# Mutational analysis of a minibinder against a LigA subunit domain protein

The target is the extradiol ring-cleavage dioxygenase LigAB LigA subunit domain-containing protein.

Target sequence: MSKLLELMRNLGSDAALAAEYAQDPEAVIRRAGLTGEERRAMLDRDYGAVQRLSGLADGAFATNHIIKAYE

Starting minibinder sequence: GYNKKEPVVFKVFPEKEEELEKEIEEKIKEVRKKYPVKAVMEKLDFLLDEEKPVNIVVTVEAKSPEAEEGYEKLLEALKKLKEKWEN

The two are predicted to dock like this:
């Protein structure tokens, strides 16, 4: 399993990591051991690139997104 | 400046996601009637797996001292809601 897939799986299964990611996504992404291209894609929220780099088909891949913001 | 920020993570199966979102929104709107607290609700899961719950993350933020009481009240309400949904 690639480091990108490992990160994506852990974000979905590890509530503490998900909480840390919500507070500081850069710190989580930078320590995940990703390739430069993978890290850039995650930091830029380039989910087309993230899907391509992870090798996931459309049915297996989702995007994280804001459901609603209360400003 | 003044800034407090804390996430609360909910794990929910996809078929219950809409119900949870409604309950979260009710708590946020209730507190925001009185306090200028900020919140963002987002889905934080990149892998689709119908046999696995997804993360709904609510990040609560206070950007000024007058929002601090709302920040604490909203965090308390959301943490109690999280316990309800995990049991």
């Amino acid at each position: 399993m690639s480091k990108l897939l490992e990160l994506m799986r852990n974000l979905g299964s590890d509530a503490a990591l998900a909480a840390e990611y919500a507070q500081d996504p850069e710190a989580v992404i930078r320590r995940a051991g990703l390739t430069g291209e993978e890290r850039r894609a995650m930091l830029d929220r380039d989910y087309g690139a993230v899907q391509r780099l992870s090798g996931l088909a459309d049915g297996a891949f989702a995007t994280n997104h804001i459901i609603k913001a209360y400003e | 400046g003044y800034n407090k920020k804390e996430p609360v993570v909910f794990k929910v199966f996809p078929e219950k996601e809409e119900e949870l979102e409604k309950e979260i929104e009710e708590k946020i709107k209730e507190v925001r009637k009185k306090y200028p607290v900020k919140a963002v609700m987002e889905k934080l899961d990149f892998l689709l797996d119908e046999e696995k719950p997804v993360n709904i993350v609510v990040t609560v933020e206070a950007k000024s001292p007058e929002a601090e009481e709302g920040y604490e009240k909203l965090l308390e309400a959301l943490k109690k809601l999280k316990e309800k949904w995990e049991n």

All structures and effects described here are computed predictions, not measurements, and real binding may differ.

## 1. Phe46 to Ile and Leu47 to Met

The first variant alters two binder loop residues. Phe46 packs against target Met8, Leu11, Met42 and Tyr47 and shares a backbone hydrogen bond with target Ala62, while Leu47 touches target Arg9 and Leu56. Predicted affinity is lower, so the starting design remains the running best. The binder cannot be placed reliably, and the effects of the two mutations cannot be separated here.

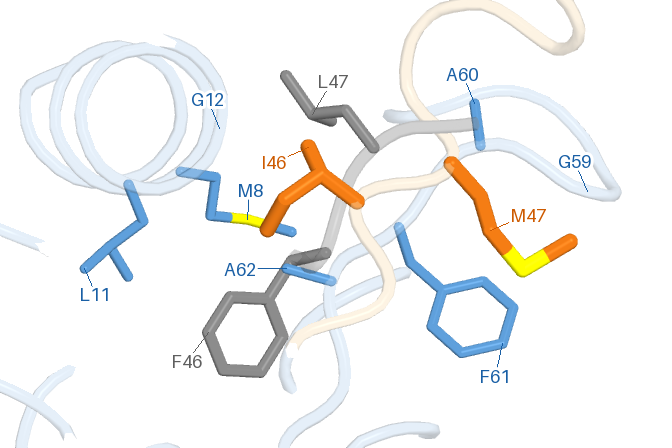
Binder Phe46 to Ile and Leu47 to Met, with old side chains in gray, new ones in orange, and target residues including Met8, Leu11 and Ala62 in blue. In every panel, a dashed line is a polar contact in that particular model; some don't hold up in repeat predictions, and the text doesn't count them.

## 2. Phe46 to Val

Binder Phe46, which rests on the hydrophobic patch around target Met8 and Leu11, is now mutated alone, to Val. This is expected to reduce affinity. The binding geometry is again uncertain, but a short, branched side chain probably cannot cover the surface that the ring does.

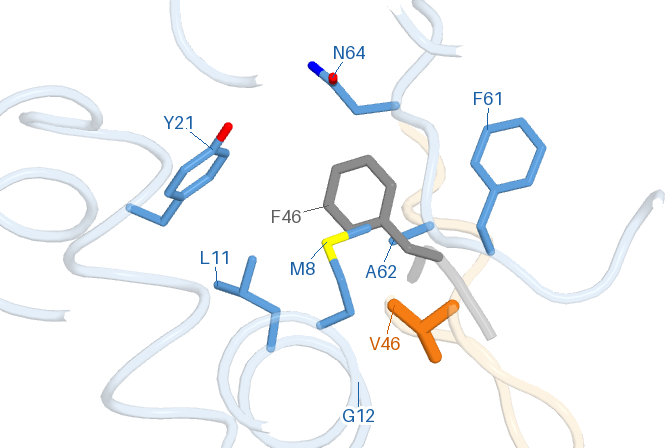
Binder Phe46 to Val, near target Met8, Leu11, Tyr21 and Phe61.

## 3. Leu47 to Met

Met replaces binder Leu47, which contacts target Arg9 and Leu56. Predicted binding is essentially unchanged, and the mutation is not kept. Met retains both contacts and adds target Met8. Either hydrophobic chain seems to serve, which suggests that Ile46 accounts for the loss in the first variant.

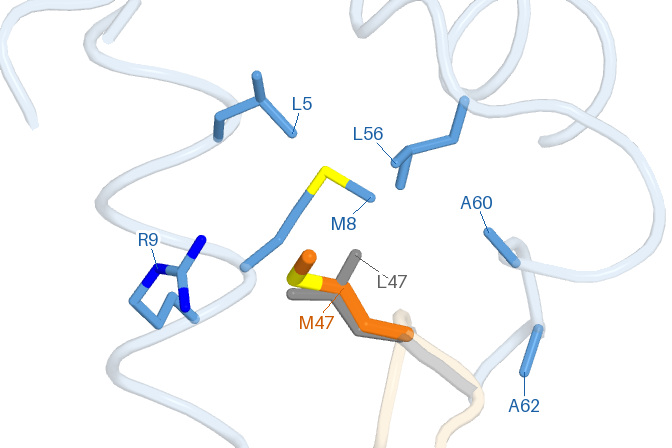
Binder Leu47 to Met, beside target Met8, Arg9 and Leu56.

## 4. Leu44 to Pro

Binder Leu44, just past the second strand and in contact with target Ala18 and Tyr21, becomes Pro. The mutation is predicted to stabilize the complex and enters the running best.

Pro44 touches only target Ala18, but binder Glu42 now meets target Ala22 and Ile66, and binder Lys43 meets target Ile67. A hydrogen bond from binder Lys5 to target Gln23 is lost. Proline restricts the backbone and may settle the preceding strand against the target.

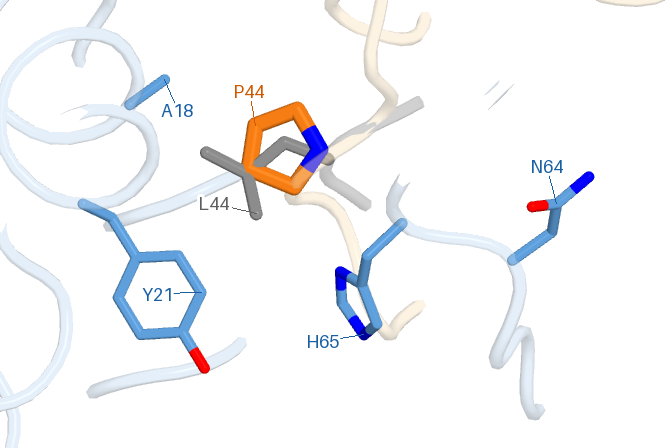
Binder Leu44 to Pro, with target Ala18, Tyr21, Asn64 and His65.

## 5. Lys43 to Gln

In the binder's second strand, Lys43 pairs its backbone with target His65 and lies against target Ile67. Changing it to Gln gives a predicted loss. Gln keeps the pairing, packs against target His65 and adds a backbone hydrogen bond to target Asn64, but leaves Ile67. Binder Glu42 and Pro44 also lose their contacts with the target helix, so the longer Lys chain may help seat this segment.

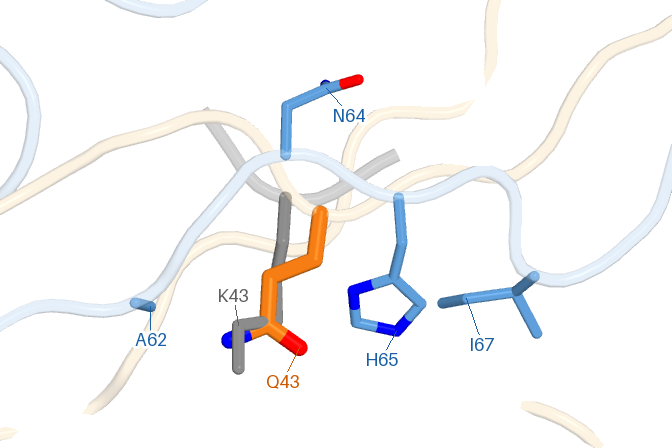
Binder Lys43 to Gln, near target Asn64, His65 and Ile67.

## 6. Leu48 to Glu

Binder loop residue Leu48 lies along target Gly59, Ala60 and Phe61, with a backbone hydrogen bond to Ala60. With Glu in its place, predicted affinity is about the same, and the running best keeps Leu. Glu preserves the bond and touches target Ala60 and Ala62, suggesting that the backbone matters more here than a hydrophobic side chain.

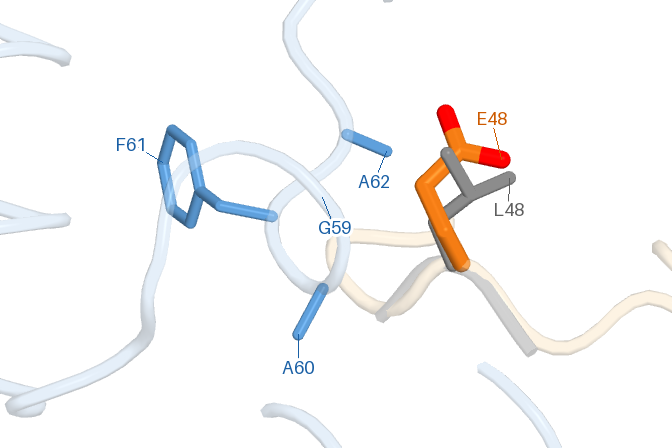
Binder Leu48 to Glu, alongside target Gly59 through Ala62.

## 7. Arg32 to Lys and Thr59 to Val

Arg32, in the binder's first helix, packs against target Tyr70 and hydrogen-bonds to the backbone of target Tyr70 and Glu71. Binder Thr59, in the third strand, only grazes target Gln23. Mutating them to Lys and Val, respectively, is predicted to destabilize the complex severely, and no dependable arrangement emerges. Lys may fail to reproduce the multiple hydrogen bonds of Arg, although Val59 could also be responsible.

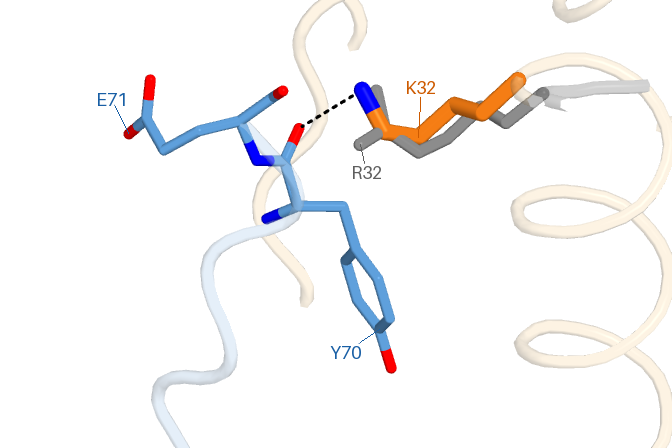
Binder Arg32 to Lys, beside target Tyr70 and Glu71.

## 8. Arg32 to Asn and Glu42 to Met

Binder Arg32, which holds the target's last two residues, becomes Asn, while binder Glu42, which touches target Ala22 and Ile66, becomes Met. Predicted affinity is far lower. The new contacts cannot be assigned with confidence. Asn is probably too short to reach the target backbone, and two large losses involving Arg32 cast suspicion on that position, but neither variant isolates it.

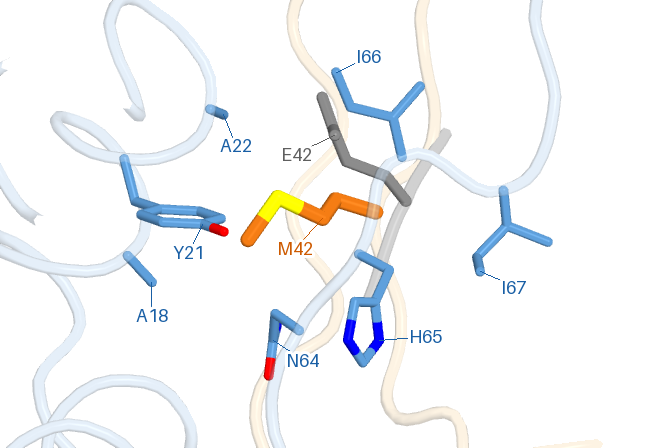
Binder Glu42 to Met, near target Tyr21, Ala22 and Ile66.

## 9. Met41 to Ile and Phe46 to His

Binder Met41 pairs with the backbone of target Ile67 and Lys68 and packs against Ile67. In the running best, binder Phe46 sits among target Met8, Leu11, Tyr21, Met42, Tyr47, Phe61 and His65. With Ile and His at these respective positions, predicted binding is reduced.

Ile41 keeps the contacts of Met, whereas His46 touches only target Ala62. The more polar ring may suit this largely hydrophobic pocket poorly, though a cost from Ile41 is not excluded.

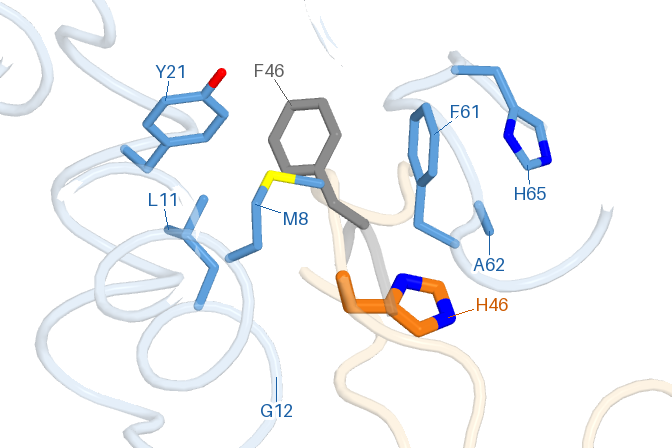
Binder Phe46 to His, with target Met8, Leu11, Tyr21 and Ala62.

## 10. Lys52 to Phe

Binder Lys52, a loop residue with no persistent target contact, is mutated to Phe. The result is a predicted loss. Phe makes no stable contact either. Elsewhere, binder Asp45 gains hydrogen bonds to target Tyr21 and Tyr47 while binder Val40 and Val57 lose packing, shifts that do not clearly explain the outcome.

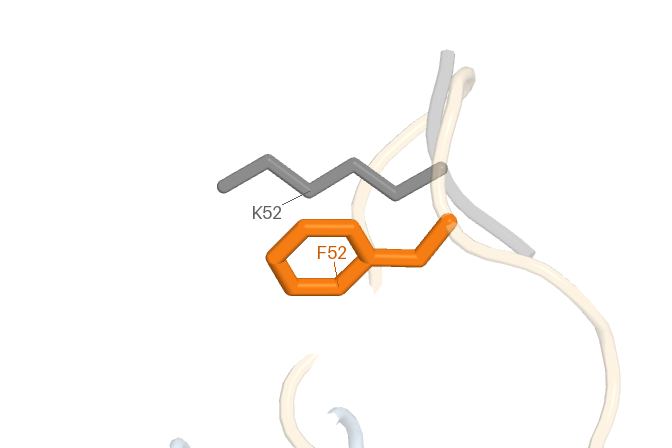
Binder Lys52 to Phe, with no target residue close enough to be drawn.

## 11. Phe46 to Ser

Ser replaces binder Phe46, whose ring occupies the pocket lined by target Met8, Leu11 and Met42. Predicted affinity is lower. Ser keeps the backbone hydrogen bond to target Ala62 but none of the packing, so that bond alone appears unable to make up for a missing nonpolar ring.

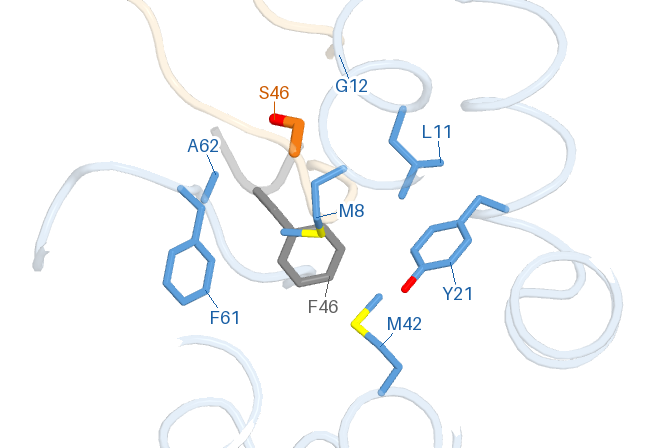
Binder Phe46 to Ser, near target Met8, Leu11, Met42 and Ala62.

## 12. Glu42 to Gln and Leu48 to Glu

Binder Glu42, against target Ala22 and Ile66, becomes Gln, and binder Leu48, along target Gly59 through Phe61, becomes Glu. The pair is expected to enhance affinity, and both mutations join Pro44 in the running best.

Gln42 keeps its packing and adds a hydrogen bond to the backbone of target Ala22, while Glu48 stays paired with target Ala60. Since Glu48 alone is neutral, the gain probably comes from Gln42 or from the combination. An amide can donate a hydrogen bond to a backbone carbonyl, which a charged carboxylate cannot.

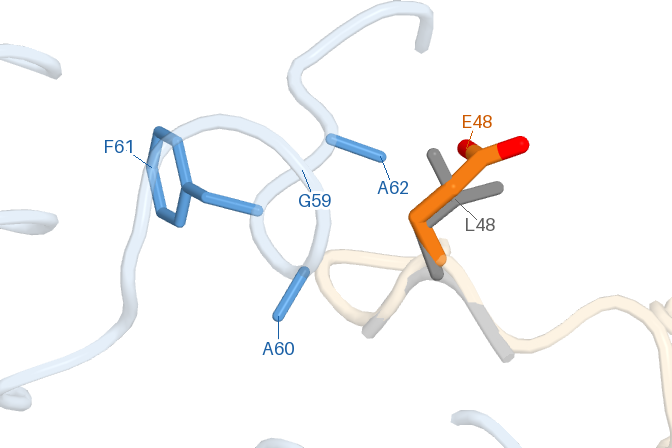
Binder Leu48 to Glu, beside target Gly59, Ala60, Phe61 and Ala62.

## 13. Lys52 to Phe

Binder Lys52, still without a lasting target contact, is mutated to Phe in the new running best. Predicted binding is greatly reduced. Phe again fails to engage the target, and the contacts offer no explanation. One possibility is that a large hydrophobic group disturbs the binder's own loop.

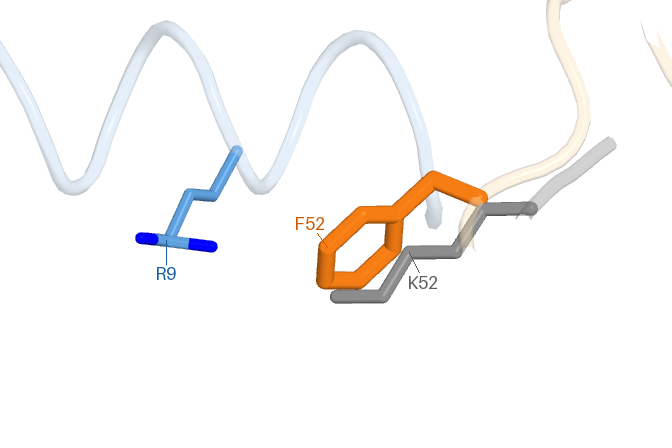
Binder Lys52 to Phe, with target Arg9.

## 14. Asp45 to Ile

Binder loop residue Asp45 makes only glancing contact with target Gly12 and Ala62. Its mutation to Ile is predicted to destabilize the complex strongly. Ile packs against target Met8, Met42, Tyr47 and Phe61, while binder Phe46 loses target Met8, Leu11 and Met42. The two neighbors seem to compete for one pocket, and Ile, unlike Asp, cannot hydrogen-bond through its side chain to the tyrosines there.

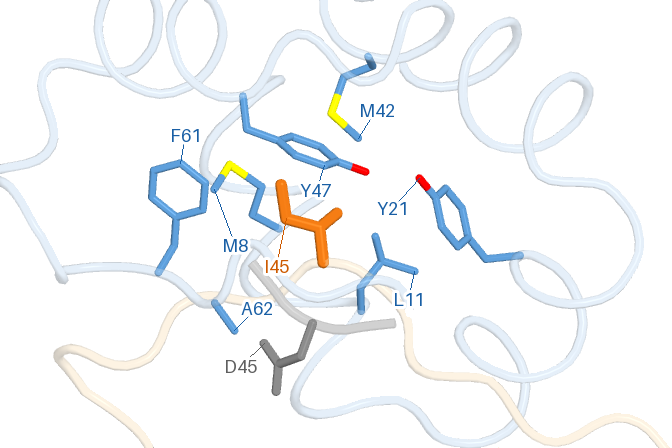
Binder Asp45 to Ile, among target Met8, Met42, Tyr47 and Phe61.

## 15. Asn55 to Pro

In the binder's third strand, Asn55 hydrogen-bonds to the backbone of target Leu11 and Gly12 and touches target Ala18. With Pro here, predicted affinity is far higher, and the variant becomes the running best.

Pro55 merely rests on target Gly12, but its surroundings rearrange. Binder Lys11 gains a hydrogen bond to the backbone of target Ser13. Binder Asp45 hydrogen-bonds to target Tyr21 and takes over the contact with target Met8 from binder Phe46. The benefit is therefore likely to be indirect, with a more rigid backbone favoring a different fit of the loop.

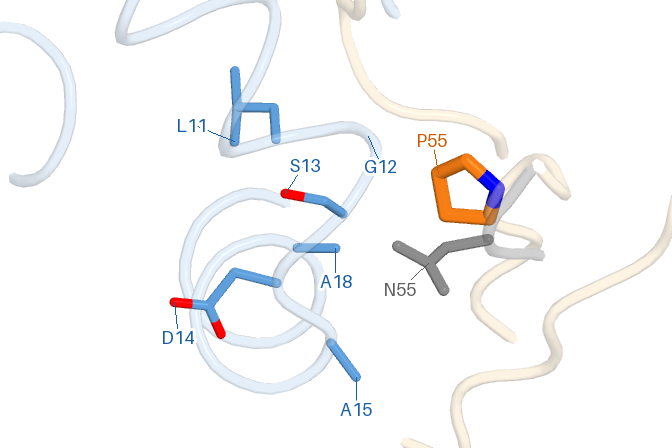
Binder Asn55 to Pro, near target Leu11, Gly12, Ser13 and Ala18.

## 16. Phe46 to Asn

Binder Phe46 now lies against target Leu11, Gly12 and Ala62, still bonded to the Ala62 backbone. Replacing it with Asn brings a large predicted loss, and the binder has no well-defined position on the target. Even in its shifted setting, this residue appears to need a large nonpolar surface.

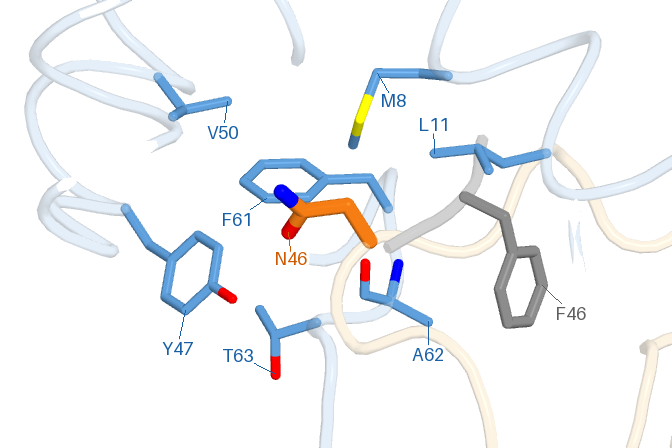
Binder Phe46 to Asn, superimposed on the earlier design's pose, near target Met8, Leu11, Tyr47 and Ala62.

## 17. Met41 to Arg

Arg replaces binder Met41, which pairs with the target strand and packs against target Ile67. This is expected to reduce affinity sharply. Arg keeps those contacts and adds a hydrogen bond to target Tyr70, but binder Glu21 loses target Ile67 and binder Asp45 loses target Met42. The cost of placing a charge against a hydrophobic surface may outweigh the new bond.

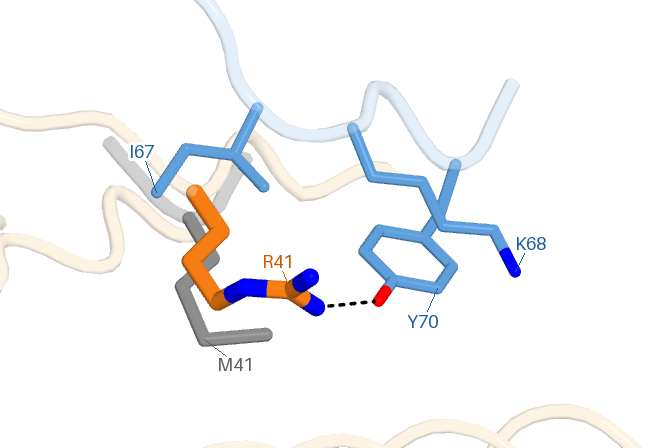
Binder Met41 to Arg, beside target Ile67, Lys68 and Tyr70.

## 18. Gln42 to Trp

Binder Gln42, in contact with target Ala22 and Ile66, is mutated to Trp. Predicted affinity is much lower, and the modelled complex is too uncertain to interpret. The indole ring may be too bulky for the space between the target's helix and strand.

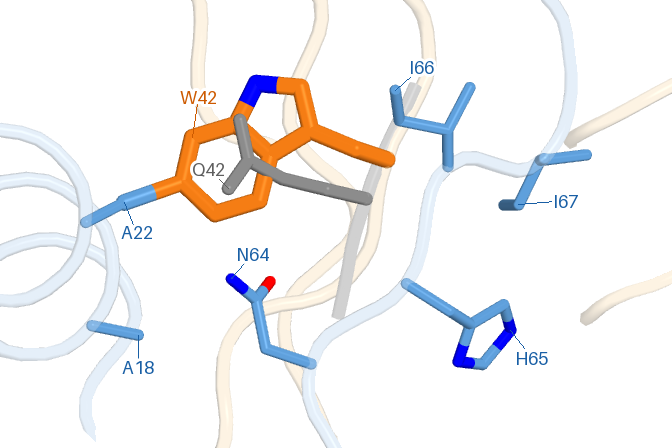
Binder Gln42 to Trp, near target Ala18, Ala22 and Ile66.

## The final design and the target's preferences

The best design overall is variant 15, which carries Glu42 to Gln, Leu44 to Pro, Leu48 to Glu and Asn55 to Pro. Its predicted affinity is far higher than that of the starting design, and its interface is modelled with confidence.

Final sequence: GYNKKEPVVFKVFPEKEEELEKEIEEKIKEVRKKYPVKAVMQKPDFLEDEEKPVPIVVTVEAKSPEAEEGYEKLLEALKKLKEKWEN

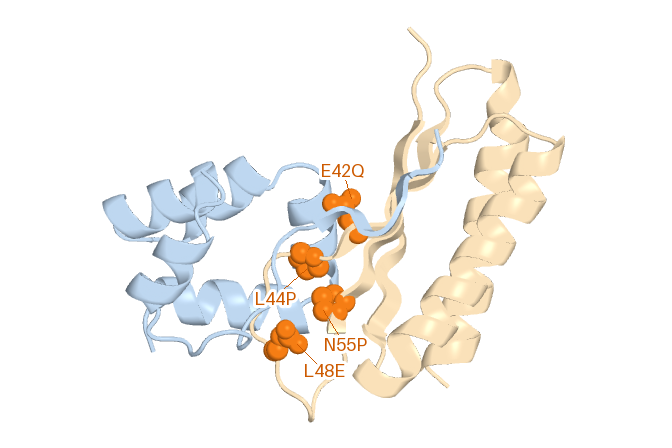
The final complex, with the target in pale blue, the binder in pale orange and side chains that differ from the start as orange spheres.

The predictions favor a binder that follows the target's C-terminal segment backbone to backbone. Binder Ala39, Met41 and Lys43 pair with the target strand from His65 to Tyr70, and binder Phe46 and Glu48 continue the pairing to target Ala62 and Ala60. Binder Glu25, Ile28 and Arg32 surround target Tyr70, while binder Glu25 and Lys38 form salt bridges with target Lys68 and Glu71, respectively.

Among binder side chains, the best-supported preference is for Phe at 46, next to an Asp at 45 that can hydrogen-bond to target Tyr21 and Tyr47. The predictions also favor Met at 41, Lys at 43, probably Gln at 42 and Arg at 32, and prolines at 44 and 55, which seem to position their neighbors. Position 47 accepts Leu or Met, and position 48 Leu or Glu.

They disfavor smaller or polar residues at binder position 46, Ile at 45, Arg at 41 and Trp at 42, as well as Phe at 52, although that position makes no steady contact. An added contact does not by itself bring a predicted gain, so each mutation is best judged together with what it does to the rest of the interface.